# Fitting a minibinder to a rice PUM-HD protein

A lone cysteine sits among the methionines, valines and scattered charges of a largely helical site on our target, a PUM-HD domain-containing protein from rice (Oryza). Facing it is a 65-residue, three-helix minibinder.

The target sequence: MMVMRLKGLMVMMSCQKYGSNVIEKCLTFGSIHDRLVIAADITGAGEDQILMMMMDEHGNYMIQKMLETIADEWVVDLIVTVVNRNFFRLIHNIHGRHVLARLQIMLAARERRRLLALLTPPLDYMG

The starting binder: MRRLTPDEAFVVFLLAIALSILEDRADEPETRGDLKYLRELIDGYPPDVAAEAIREARERRAARQ

This is the structural model for those sequences.
Amino acid sequence: MMVMRLKGLMVMMSCQKYGSNVIEKCLTFGSIHDRLVIAADITGAGEDQILMMMMDEHGNYMIQKMLETIADEWVVDLIVTVVNRNFFRLIHNIHGRHVLARLQIMLAARERRRLLALLTPPLDYMG
Amino acid sequence: MRRLTPDEAFVVFLLAIALSILEDRADEPETRGDLKYLRELIDGYPPDVAAEAIREARERRAARQ
Repeated sequence: MMVMRLKGLMVMMSCQKYGSNVIEKCLTFGSIHDRLVIAADITGAGEDQILMMMMDEHGNYMIQKMLETIADEWVVDLIVTVVNRNFFRLIHNIHGRHVLARLQIMLAARERRRLLALLTPPLDYMG
Repeated sequence: MRRLTPDEAFVVFLLAIALSILEDRADEPETRGDLKYLRELIDGYPPDVAAEAIREARERRAARQ
């Protein structure tokens, strides 16, 4: 197959049974650098391909797995951007709703951590 | 044989990383199917380029032990 030149190989793999298993194992067992490289390929594929992934029976889980395994806030922020621009399509798709639910949980947890940090002075200051 | 574009070279690099990760789990039955799938994708690229990418990925993982 000579067509594997496309950007977002990880997106295409994430949308099928065996490819999604490969990506899941990479996100779970890979080094931090490996996970970031995979995430960069997925996020670099562009909004349309990320959206297609969110609405796919396998791909929606891979978006959730990426959010779970990559600590960097830029990943969540990018996914939020795609969700906000495509909210009505996602809410009317069963796979998209899984992404929305997971993202809501993560954003609520992020806001809770932010609020707790405002109420808890730095340890040096408390010293 | 060395006619890969930069995009193709990056794809081979990503596939080699994935292969090195899954090889640590080759004894799991479900991973064998995943490995077969991954090797079929890699077979779509020139063998010398794929072999070098795989060697480099394996060396990087071994060095991290």

Plausible as they may look, all the structures and binding effects here are computed, and none is measured. Each step mutates the best binder so far, which we call the reference.

## Around the target's Asn21 and Lys25

What happens with Leu22Lys and Asp34Asn? Predicted affinity is far lower, and no reliable pose emerges. In the reference, the binder's Leu22 rests against the target's Val22 and Lys25, while its Asp34 hydrogen-bonds to target Asn21 and forms a salt bridge with Lys25. Removing an acid and adding a base beside that lysine plausibly turns attraction into repulsion.

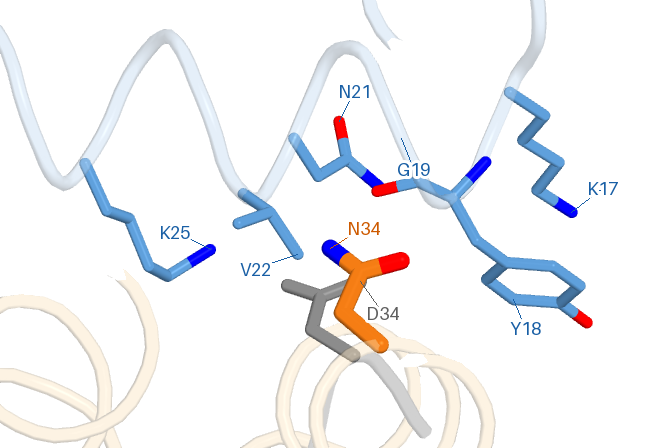
Asp34Asn overlaid on the earlier pose near target Asn21 and Lys25, with the old side chain gray, the new one orange and target residues blue. Here and below, any dashes link polar atoms that lie close in one sampled model; the discussion ignores those that don't recur across predictions.

How about Asp34Thr, Tyr37Gln and Leu41Ile? The trio is predicted to be very harmful, again leaving the pose uncertain. Besides Asp34, it replaces two other helix 2 contacts: Tyr37 lies across the target's Gln16, Tyr18 and Gly19, and Leu41 meets target Met13. Losing both a charge and a ring may be too much.

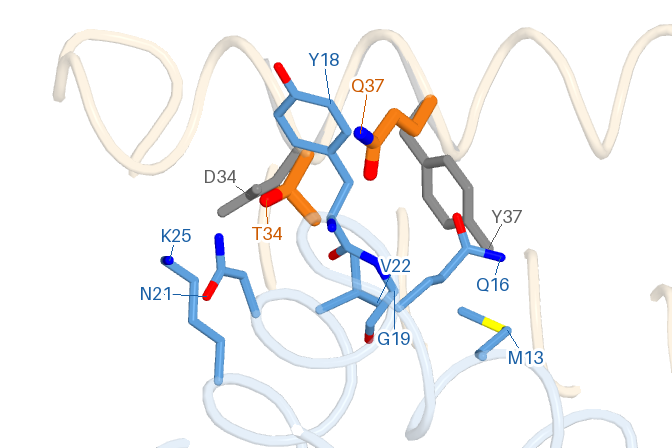
Tyr37Gln and Asp34Thr overlaid on the earlier pose, by target Gln16, Tyr18, Asn21 and Lys25.

## Helix 1 and the loop after helix 2

What do Phe13Glu and Tyr45Phe do? The variant is a better predicted binder and becomes the reference. Phe13 only grazed the target's Val37, so swapping it for glutamate probably gives up little. Phe45 loses a hydrogen bond to the backbone of target Met4 but still packs there. Elsewhere a salt bridge from binder Arg64 disappears, while new contacts with the target's Leu6 and Val22 may explain the gain.

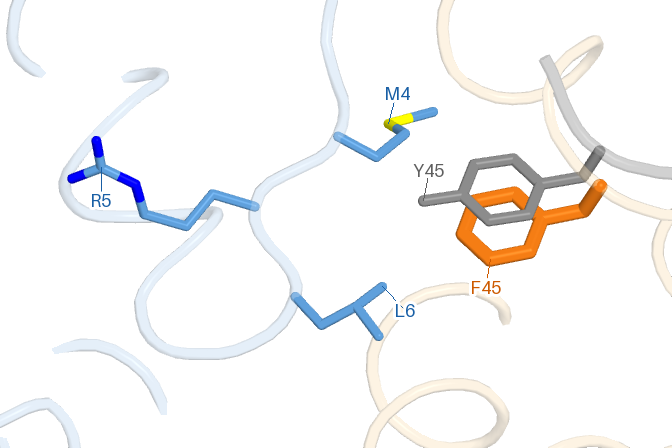
Tyr45Phe beside target Met4, Arg5 and Leu6.

And Leu15Tyr, Ile21Val and Ile42Lys? Predicted affinity is higher, so all three are carried forward. Tyr15 gives up the leucine's contact with target Leu9, and position 42 has no lasting contact either way. Val21 keeps target Cys26 and trades Gly30 for Lys25. Helix 1 also gains packing on the target's Val37 and Ala40, perhaps by settling differently.

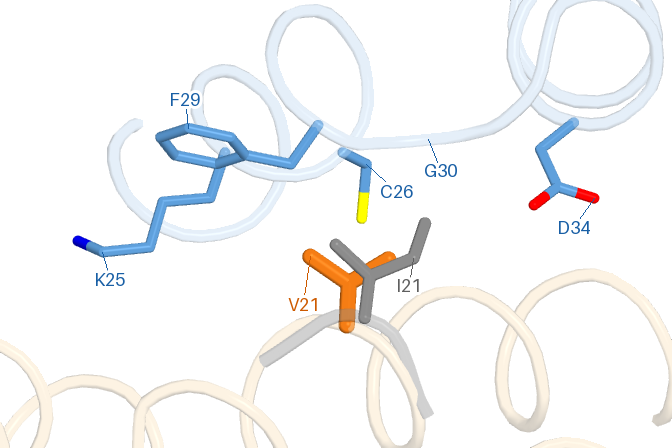
Ile21Val near target Lys25, Cys26 and Gly30.

Where do Glu13Tyr, Ala18Tyr and Phe45Tyr lead? This design is expected to be a much weaker binder, with no dependable pose. Glu13 had come to rest on target Val37, and Phe45 on Met4. Little Ala18 just brushed the target's Val22 and Cys26, so a ring there may crowd the interface, though the three effects cannot be separated.

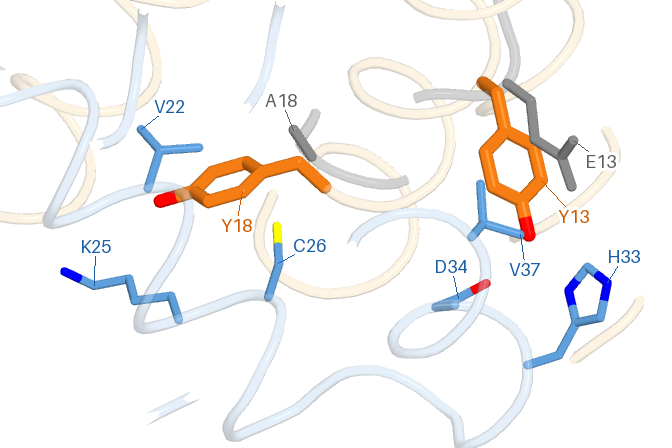
Glu13Tyr and Ala18Tyr overlaid on the earlier pose, near target Val22, Cys26 and Val37.

What of Glu13Val, Ile17Tyr and Arg25Ile? They underperform badly in silico, and the binder cannot be placed with confidence. Ile17 had fitted against the target's Asp34 and Val37, and Arg25 against its Phe29. Tyrosine could be too bulky for the first spot and isoleucine too short for the second.

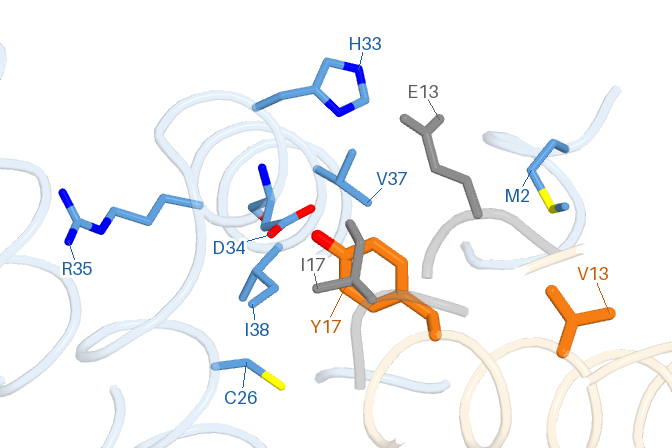
Ile17Tyr and Glu13Val by target Asp34 and Val37.

What does Arg25His do alone? Predicted affinity is lower. Histidine makes no lasting contact where arginine lay on the target's Phe29, and binder Asp34 stops packing on target Asn21. A long, positively charged side chain often sits well on an aromatic ring, which may be what is missed.

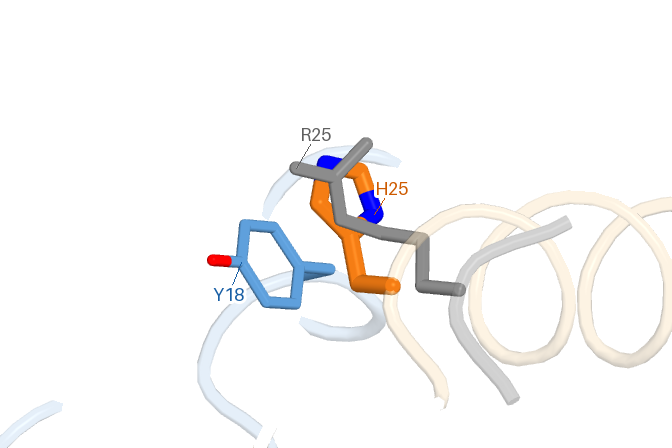
Arg25His with the old binder overlaid on the new pose, and target Tyr18 drawn.

## The contacts of Leu14 and Tyr37

How do Leu14Ile, Tyr37Leu and Leu41His fare? The result is a far poorer predicted binder without a trustworthy pose. Leu14 had nestled among the target's Met10, Val37, Ile38 and Asp41, while Tyr37 and Leu41 shared its Met13. Altered branching, a lost ring and added polarity could each disturb this largely greasy surface.

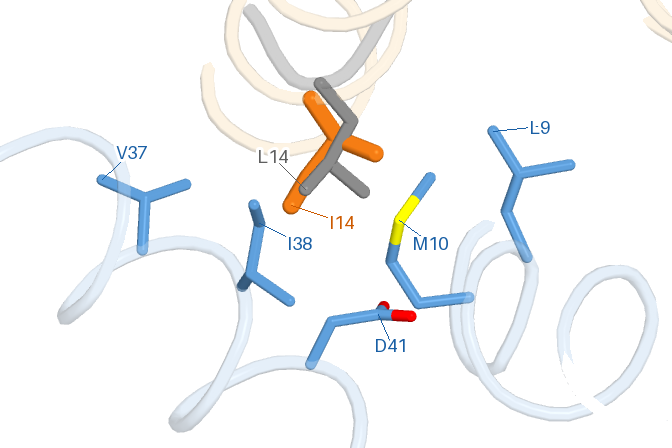
Leu14Ile among target Met10, Val37, Ile38 and Asp41.

What changes with Phe10Arg and Tyr37Phe? The pair is predicted to be harmless, though no improvement, so the reference stays. Arg10 exchanges packing on the target's Val37, Ala40 and Asp41 for a salt bridge with Asp41. Phe37 keeps the tyrosine's packing but loses its hydrogen bond to target Gln16. The ring seems to matter more than the hydroxyl, unless the new salt bridge masks a loss.

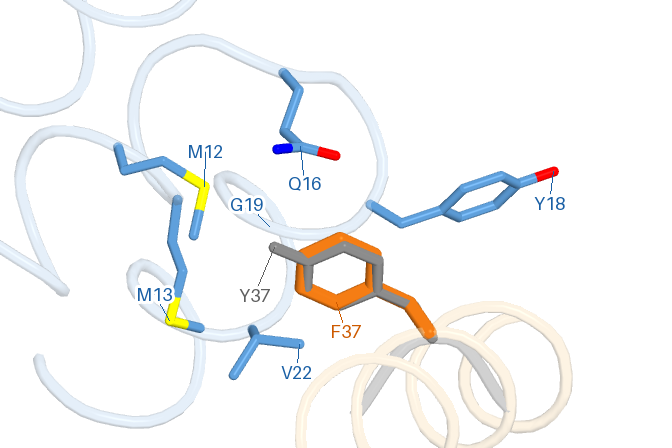
Tyr37Phe against target Met13, Gln16, Tyr18 and Gly19.

What about Val21Ala with Tyr37Trp? Predicted affinity falls steeply. Ala21 still touches the target's Lys25 and Cys26, and Trp37 keeps the tyrosine's contacts and adds target Val22, so the local contacts hardly explain it. The binder's Phe10 and Leu14 each lose a partner, hinting that a smaller residue on one helix and a larger one on the other shift the fit.

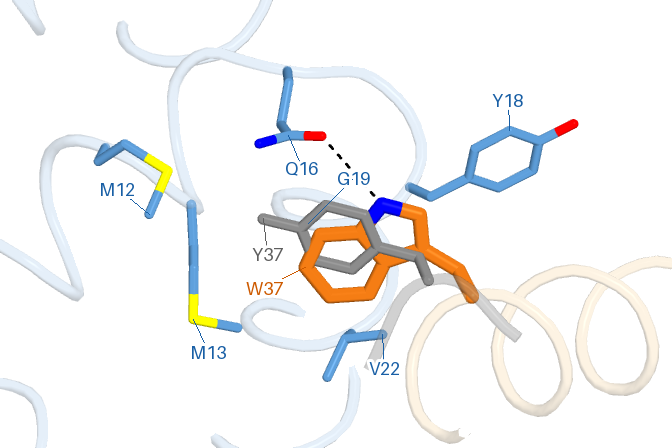
Tyr37Trp among target Met13, Gln16, Tyr18 and Val22.

## Facing the target's Cys26 and Met4

What if Val21Ile restores the original residue? It outperforms the reference in silico and replaces it. Ile21 touches only target Cys26, and binder Phe45 leaves target Met4, so the contacts offer no clear reason, though the extra carbon may fill space better. The earlier gain therefore appears to belong to Leu15Tyr, Ile42Lys or both.

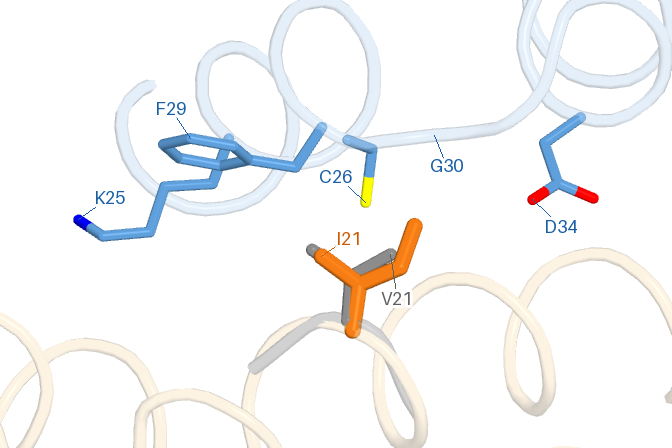
Val21Ile near target Lys25 and Cys26.

What comes of Glu8Leu, Ile17Ala and Phe45Trp? Together they are predicted to be harmful. Leu8 only skims the target's Met4 and Leu6, and Trp45 packs on Met4 where phenylalanine met Leu9. Ala17 loses target Val37 and scarcely reaches target Asp34, making that lost packing a reasonable suspect.

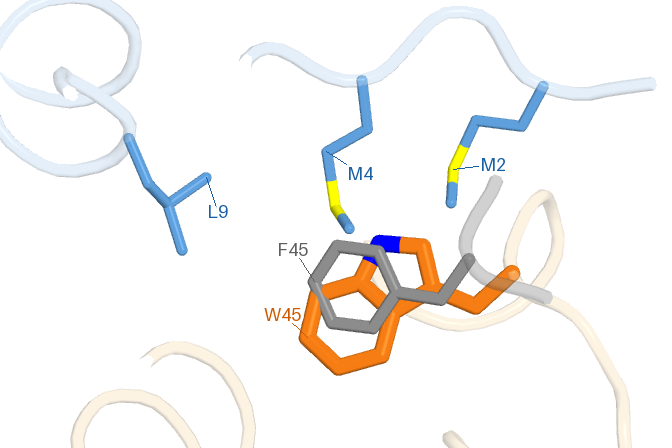
Phe45Trp near target Met2, Met4 and Leu9.

## Helix 3 and the target's Asp34

Does Arg60Lys make a difference? Predicted affinity is essentially unchanged, and the mutation is not kept. Arginine's salt bridge with the target's Asp34 fades to a glancing contact, suggesting that it contributes little.

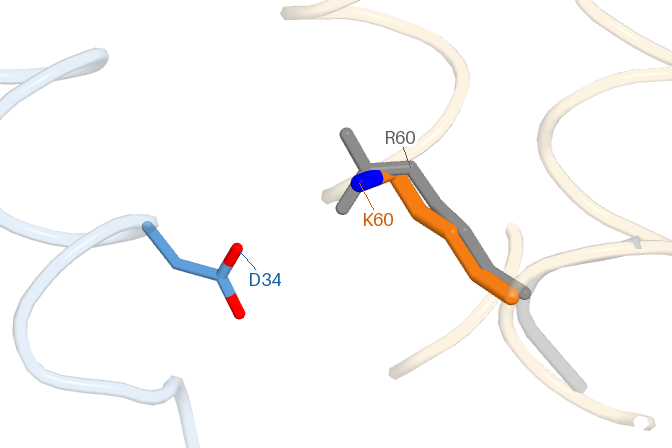
Arg60Lys beside target Asp34.

And Arg60Leu, which removes the charge? It is predicted to be harmless too, and the reference stands. Leucine makes no lasting contact, but the binder's Arg64 takes over the salt bridge with target Asp34 and may compensate.

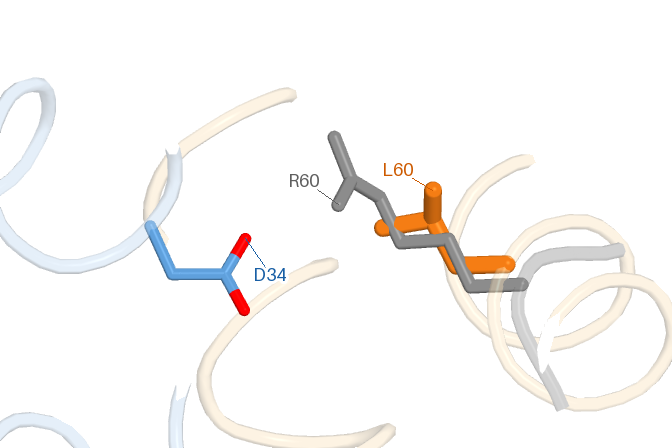
Arg60Leu with target Asp34.

## The binder's Asp34

How do Ile21Leu and Asp34Glu compare with the reference? They give a much poorer predicted binder. Leu21 keeps target Cys26 and adds Phe29. Glu34 holds the salt bridge with target Lys25 and spreads onto Tyr18 and Val22, but loses the hydrogen bond to Asn21. The right charge on a longer side chain may simply fit less well.

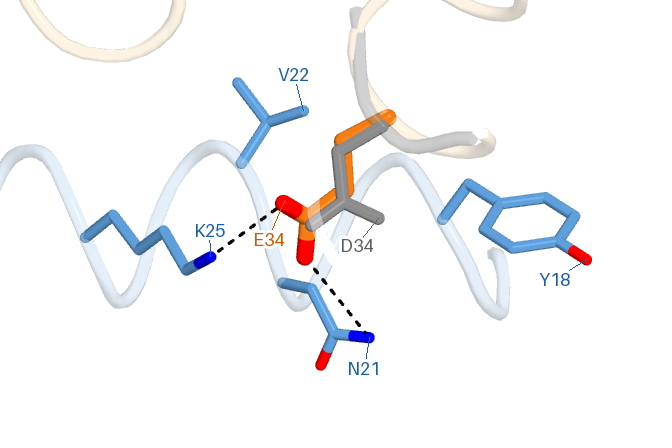
Asp34Glu among target Tyr18, Asn21, Val22 and Lys25.

What happens when Asp34Glu accompanies Val11Phe and Tyr37Leu? This variant is expected to be a weaker binder. Glu34 again lacks the hydrogen bond, and of the tyrosine's partners Leu37 keeps only target Tyr18. Phe11 contacts target Leu9 instead of Leu6, while binder Leu14 loses the target's Val37 and Asp41. Any of these could contribute.

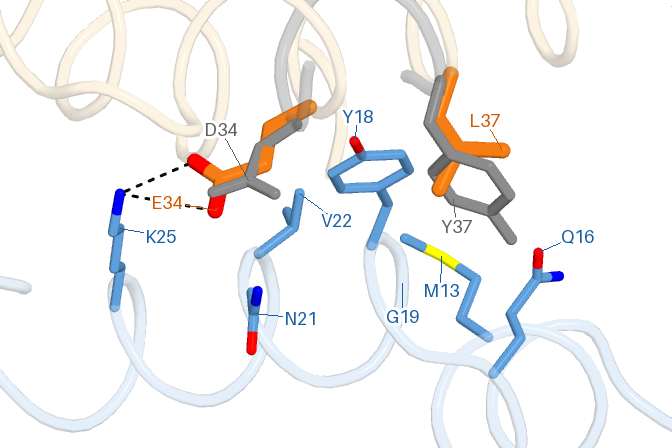
Asp34Glu and Tyr37Leu near target Gln16, Tyr18, Asn21 and Lys25.

## What this target wants

The best design carries Phe13Glu, Leu15Tyr, Ile42Lys and Tyr45Phe. It has a confidently modelled interface and far higher predicted affinity than the start.

Its sequence: MRRLTPDEAFVVELYAIALSILEDRADEPETRGDLKYLRELKDGFPPDVAAEAIREARERRAARQ

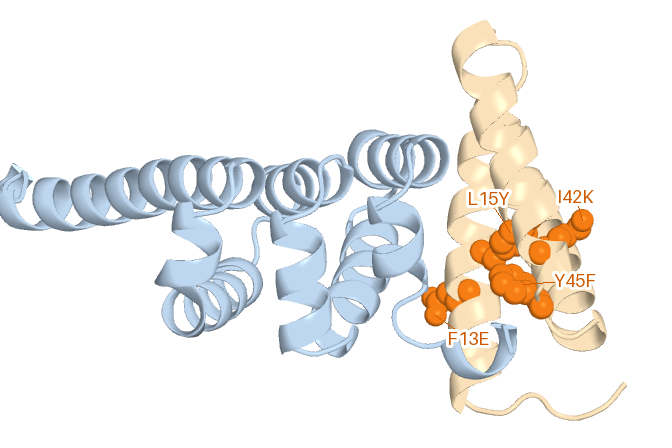
The final complex, with the target pale blue, the binder pale orange and side chains that differ from the start as orange spheres.

On helix 1, the predictions favor medium-sized hydrophobic residues: Leu14 by the target's Met10 and Ile38, Ile17 on its Val37, Ile21 on its Cys26 and Leu22 on its Val22. Arginine is preferred to histidine at position 25, against target Phe29. On helix 2, they favor Asp34 for the target's Asn21 and Lys25, tyrosine or phenylalanine at 37 by target Tyr18, and Leu41 on target Met13. Position 60 is forgiving, and position 10 appears to accept arginine.

The changes to be wary of are replacing the binder's Asp34, losing or enlarging its ring at 37, putting tyrosine at 17 or 18, and shrinking 17 or 21. Most were tried only in combination, so those warnings are inferences. Extra contacts alone are no promise of higher predicted affinity.